Researcher: The target is a toprim domain-containing protein from Evansella: MEKVLIVEGSNDRERVRKVLDEQVDVVCTYGTLNDEKLETLILPIEDKDVYILVDADDAGEKLRKQLKRELPNAIHLHTQRGYGQVETTPFDYLTQVLRGYFNVK

The starting antibody Fv, numbered sequentially along each chain, is: VH: EVQLQQSGAELVKPGASVKLSCTASGFTFTLSKYHWVKQRPEQGLEWIGRIRPYNGKTKYDPKFQGKATITADTSSNTAYLQLSSLTSEDTAVYYCARGGNFEYWGQGTTLTVSS VL: DIVLTQSQKFMSTSVGDRVSVTCKASQNIIDKLAWYQQKPGQSPKALIYSADDRDSGVPDRFTGSGSGTDFTLTISNVQSEDLAEYFCQQYLTPPLTFGGGTKLEIK

Modeller: Every structure and binding effect here is computed, not measured.

Researcher: Would heavy L31→P hurt the binder's grip on the target?

Modeller: Yes, predicted binding weakens sharply. In CDR-H1, L31 lies against the target's helical residues D35 and E39; with proline, no reliable bound structure emerges. Proline is shorter and constrains the backbone, so it may both lose that contact and distort the loop.

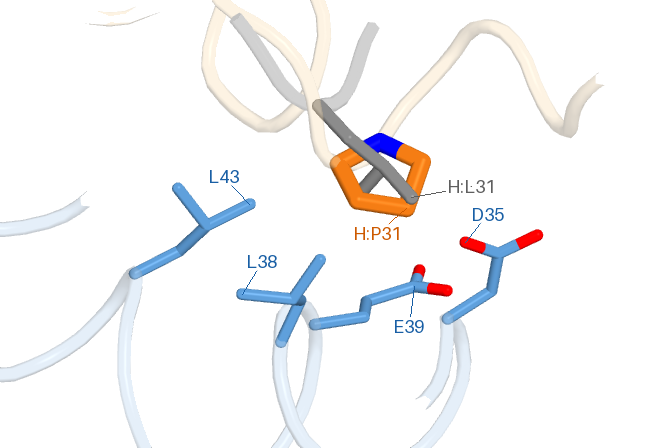
Heavy L31→P near target D35, L38, E39 and L43, with the old side chain gray, the new one orange and the target blue. Here and below, any dashes link polar atoms that lie close in one sampled model; a bond that most other predictions lack is treated as absent in the text.

Researcher: Is the light Y49→N version a better binder than the parent?

Modeller: No, it's predicted to be poorer. This framework tyrosine rests against target K68 and R69, and the variant cannot be placed with confidence. A broad ring suits those long basic side chains, and asparagine probably covers too little of them.

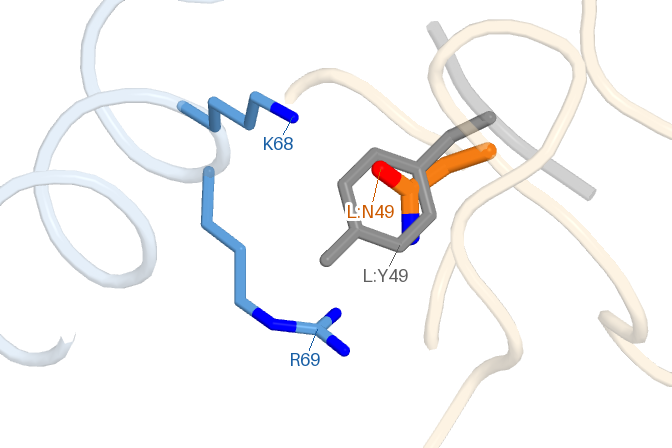
Light Y49→N beside target K68 and R69.

Researcher: Would light Y91→V be preferred over the parent?

Modeller: No, the parent is expected to bind far better. In CDR-L3, Y91 touches target P72, and its backbone hydrogen-bonds to N73. The valine variant has no dependable pose, so the cause of so large a drop is unclear.

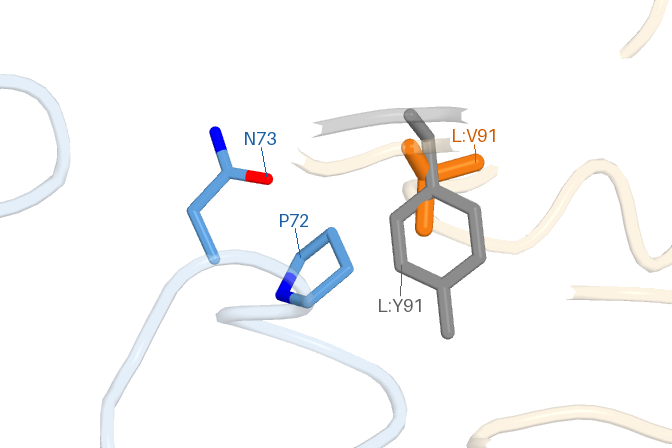
Light Y91→V beside target P72 and N73.

Researcher: Would light D53→N loosen the binder's hold?

Modeller: Yes, it's predicted to weaken binding. D53 in CDR-L2 forms a salt bridge with target K68. The variant's placement is uncertain, but asparagine is similar in size and neutral, which suggests the charge matters.

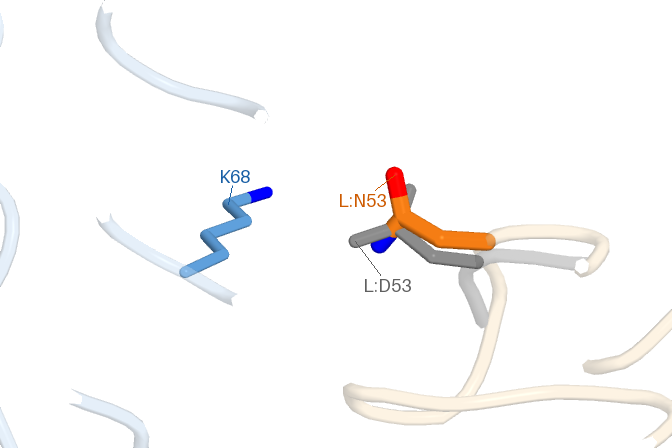
Light D53→N beside target K68.

Researcher: Does heavy L31→Y make a better binder?

Modeller: No, a much poorer one in the predictions. Again, no trustworthy complex emerges once the leucine against target D35 and E39 is replaced. The rigid ring may be too bulky for that spot.

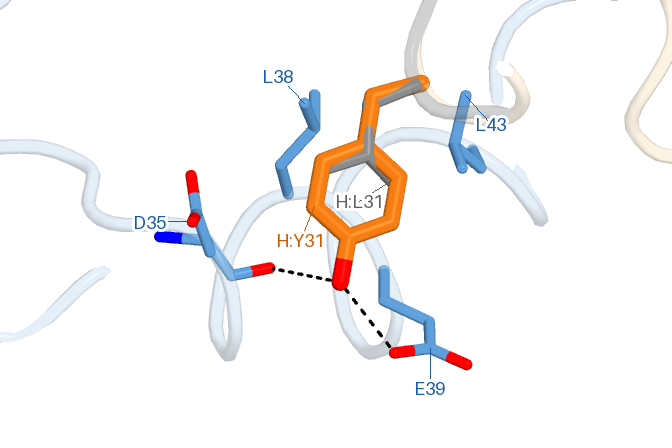
Heavy L31→Y near target D35, L38, E39 and L43.

Researcher: Would heavy Y54→A be favored for engaging the target?

Modeller: No, the parent binds far better by prediction. Y54 in CDR-H2 leans on target L43, while the alanine variant finds no convincing pose. A methyl group probably cannot replace that hydrophobic contact.

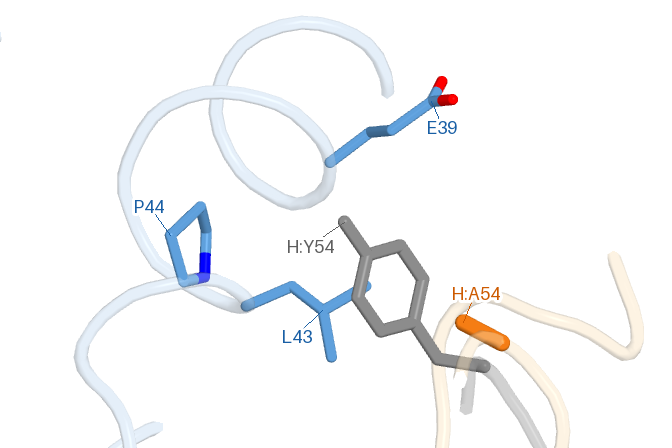
Heavy Y54→A near target E39, L43 and P44.

Researcher: Would heavy N101→I hurt the grip?

Modeller: No, it's predicted to improve it, and this becomes the parent. In CDR-H3, asparagine only grazes target K68, R69 and P72, whereas isoleucine settles against R69. The added nonpolar contact seems to outweigh the loss of heavy E103's salt bridge to that arginine.

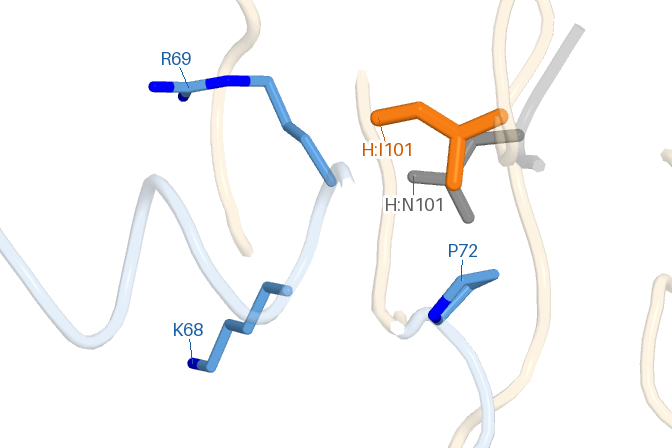
Heavy N101→I near target K68, R69 and P72.

Researcher: Is the heavy R52→S version better than this parent?

Modeller: Yes, it's the better binder as modelled, and the edit stays. R52 in CDR-H2 contacts and salt-bridges target E46, which serine scarcely reaches. But heavy K33 takes over the bridge, and heavy E103 pairs with target R69 again. Removing arginine may give K33 room, with less positive charge crowded around one glutamate.

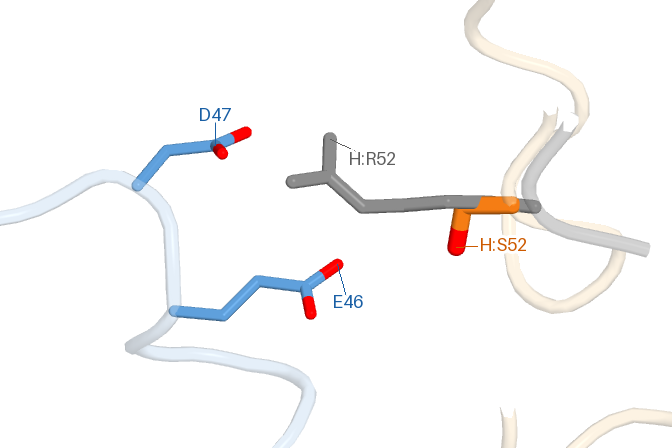
Heavy R52→S near target E46 and D47.

Researcher: Would heavy T28→I + heavy T30→Y + heavy K33→R + light L96→W be preferred?

Modeller: Yes, predicted binding is better, and all four carry forward. In CDR-H1, I28 trades a hydrogen bond to target D35 for packing. Y30 lies against target E39 and hydrogen-bonds to it, where threonine only brushed L43. R33 keeps the E46 bridge, touches L43, and engages target E70 through both a salt bridge and a backbone hydrogen bond, as arginine's broad charged tip allows. Light W96 in CDR-L3 just reaches target N73, where leucine had no steady contact.

Elsewhere, heavy S52 gains a hydrogen bond to target E46, heavy Y54 meets P44, and heavy I101 shifts from R69 to P72. The edits arrive together, so none can claim the credit alone.

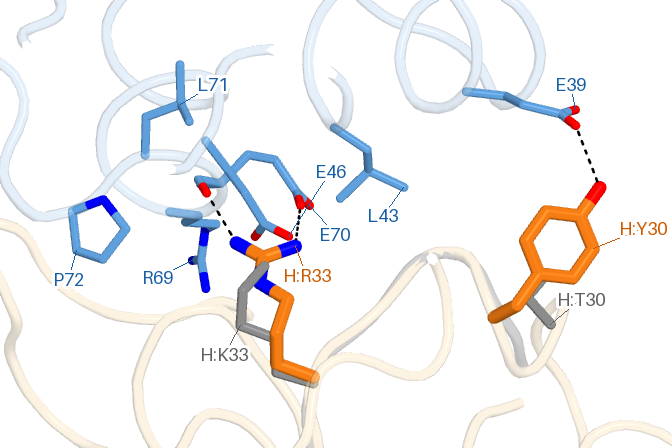
Heavy K33→R + T30→Y among target E39, L43, E46, R69, E70, L71 and P72.

Researcher: Would light I30→D weaken the grip?

Modeller: No, predicted binding holds steady, and the parent stays. Neither residue at this CDR-L1 position makes lasting contact with the target, so the new charge has no evident partner.

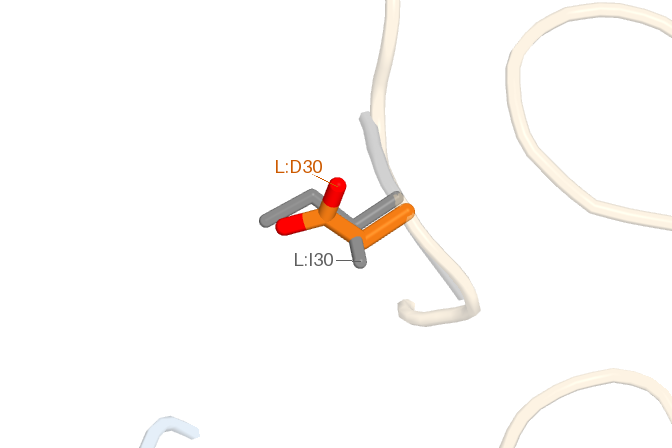
Light I30→D, with no target residue close enough to draw.

Researcher: Is light Y91→S an improvement on the parent?

Modeller: No, they're predicted to be on par, so it isn't adopted. Serine gives up the packing on target P72 and the backbone bond to N73. Meanwhile, heavy R50 and K59 replace heavy K57 in bridging target D47, and heavy I101 gains a backbone-to-backbone hydrogen bond with R69. Heavy I28 and E103 lose their packing against target D35 and R69, respectively. Gains and losses appear to cancel, and this parent evidently manages without the ring.

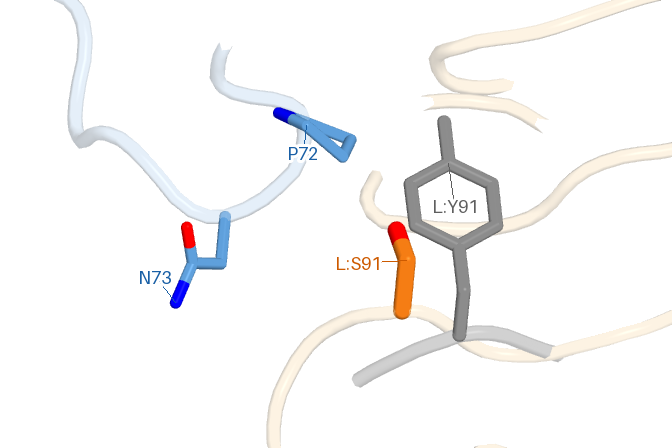
Light Y91→S beside target P72 and N73.

Researcher: Would heavy L31→Q be preferred?

Modeller: No, the parent is computed to bind better. Its leucine touches target D35, E39 and L43. Glutamine hydrogen-bonds to the D35 backbone and contacts D35, L38 and L43, but leaves E39, while heavy R33 loses L43. Taken with proline and tyrosine, this suggests the site favors leucine's shape and nonpolar surface over an extra hydrogen bond.

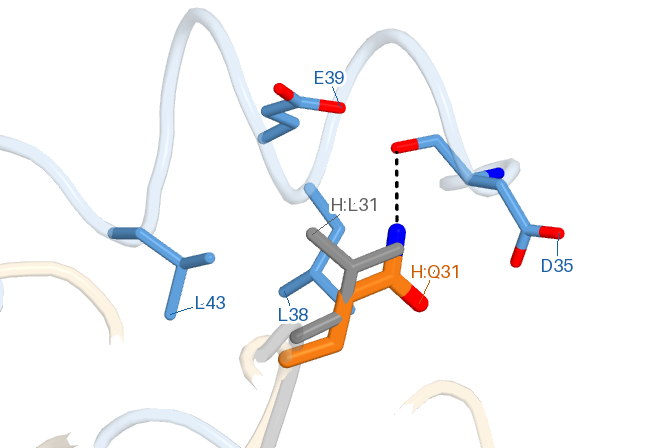
Heavy L31→Q near target D35, L38, E39 and L43.

Researcher: Would light Y91→L hurt the binder's hold?

Modeller: No, it's expected to improve it, making this the new parent. Leucine loses the backbone bond to target N73 but stays against P72. As with serine, heavy R50 and K59 take over target D47 from heavy K57, and heavy I101 bonds to the R69 backbone. Heavy I28 loses its packing on D35, and heavy L31 on L43.

Leucine may allow the same rearrangement as serine while still covering the proline. Valine's poor showing came in a different parent and remains unexplained.

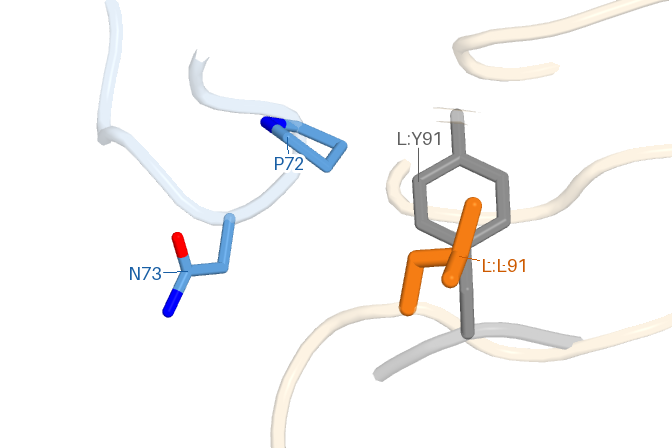
Light Y91→L beside target P72 and N73.

Researcher: Is the heavy R50→Y version the better binder?

Modeller: No, it's poorer in the predictions. R50 in CDR-H2 salt-bridges target D47, which neutral tyrosine hardly touches. Heavy K57 picks up D47, but heavy R33 loses L43 and both links to E70. The cost probably includes that disturbed neighbor as well as the missing charge.

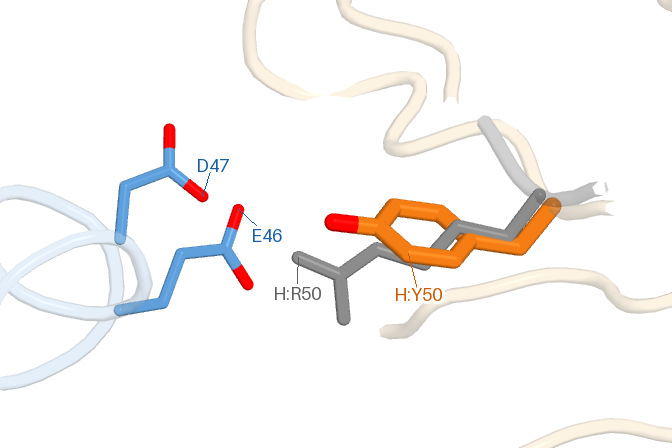
Heavy R50→Y near target E46 and D47.

Researcher: Would light L92→F be favored over the parent?

Modeller: No, neither is predicted to bind better, so leucine stays. Both residues merely skim target N73 from CDR-L3. Heavy E103 and light D55 gain salt bridges to target R69 while light Y49 loses its hydrogen bond there, with no net benefit.

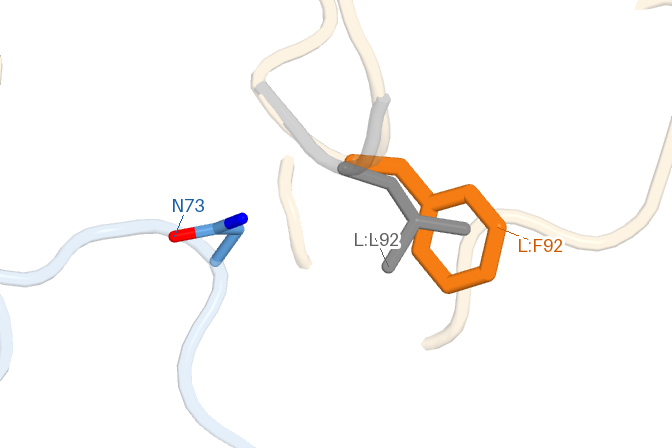
Light L92→F beside target N73.

Researcher: Would heavy Y30→S weaken the grip?

Modeller: No, binding should hold steady by prediction, and the parent is kept. Tyrosine's packing and hydrogen bond with target E39 disappear, and serine only brushes L43. Those contacts seem dispensable here, however useful they look.

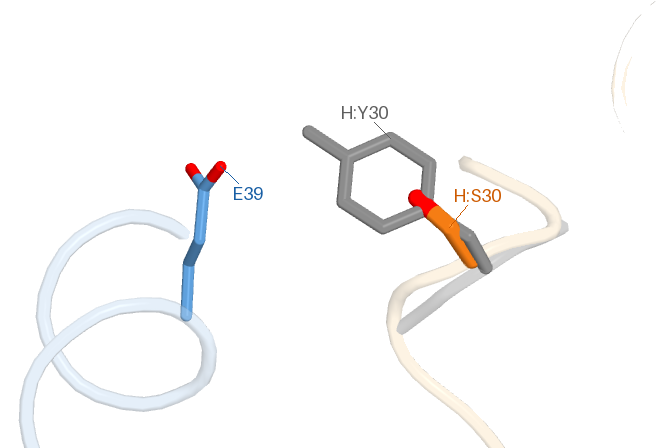
Heavy Y30→S beside target E39.

Researcher: Does heavy I28→T + heavy I101→T + light L91→Y + light L92→D give a better binder?

Modeller: No, a poorer one as computed. Heavy T28 restores the hydrogen bond to target D35, which isoleucine now barely reaches. Light Y91 keeps P72 and regains its backbone bond to N73, while light D92, like leucine, only skims N73. Heavy T101 retains P72 but loses both packing and backbone bonding with R69.

Elsewhere, light Y49 loses its hydrogen bond to target R69, light S50 leaves K68, and heavy K57 replaces heavy K59 at D47. Heavy L31 and E103 regain packing on target L43 and R69, respectively. Undoing earlier gains at heavy 101 and light 91 is a plausible cause, but no edit is isolated.

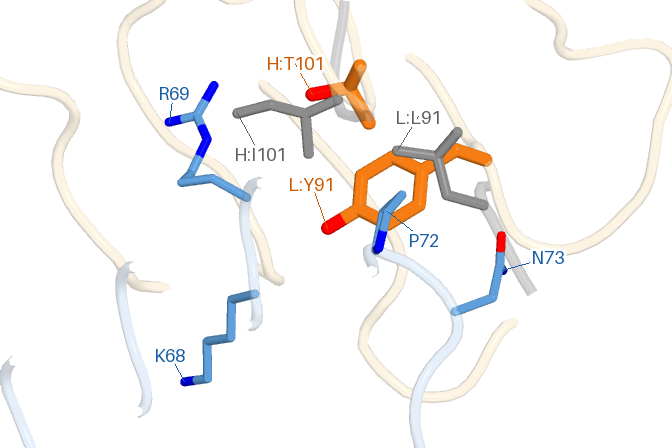
Heavy I101→T + light L91→Y near target K68, R69, P72 and N73.

Researcher: Would light L92→I be preferred?

Modeller: No, predicted binding is about the same, and the parent stands. Isoleucine makes the same glancing contact with target N73 as leucine. Heavy R50 adds a salt bridge to target E46, without evident benefit.

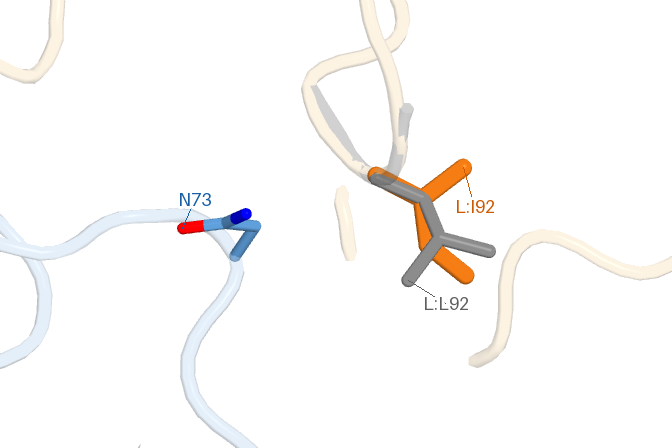
Light L92→I beside target N73.

Researcher: Which design is best overall?

Modeller: The one carrying heavy T28→I + T30→Y + K33→R + R52→S + N101→I and light Y91→L + L96→W. It is predicted to bind far better than the start, with a confidently modelled interface.

Its sequence is: VH: EVQLQQSGAELVKPGASVKLSCTASGFIFYLSRYHWVKQRPEQGLEWIGRISPYNGKTKYDPKFQGKATITADTSSNTAYLQLSSLTSEDTAVYYCARGGIFEYWGQGTTLTVSS VL: DIVLTQSQKFMSTSVGDRVSVTCKASQNIIDKLAWYQQKPGQSPKALIYSADDRDSGVPDRFTGSGSGTDFTLTISNVQSEDLAEYFCQQLLTPPWTFGGGTKLEIK

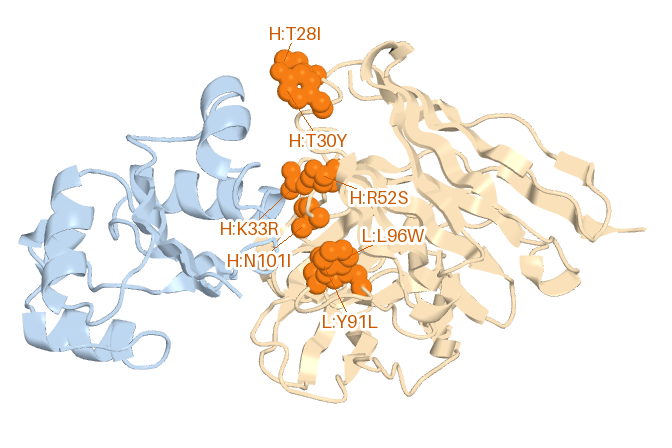
The whole final complex, with the target pale blue, the binder pale orange and side chains that differ from the start as orange spheres.

Researcher: What does this target want from a binder?

Modeller: The predictions favor matched charges alongside well-fitted nonpolar contacts. The target's acidic E46, E70 and D47 are met by heavy R33, R50 and K59, with a small serine preferred to arginine at heavy 52. Its basic K65 and K68 pair with light D53, while the ring of light Y49 covers K68 and R69.

For packing, they favor leucine at heavy 31 against target D35 and E39, tyrosine at heavy 54 against L43 and P44, and aliphatic side chains around P72: isoleucine at heavy 101 and leucine at light 91. Light K32 adds contact with target N73 and the A74 backbone. Heavy 30, light 30 and light 92 tolerate the single edits tried.

The predictions argue against proline, tyrosine or glutamine at heavy 31, shrinking heavy Y54 or light Y49, and neutralizing light D53 or heavy R50. Valine at light 91 also fares badly, at least in the starting design.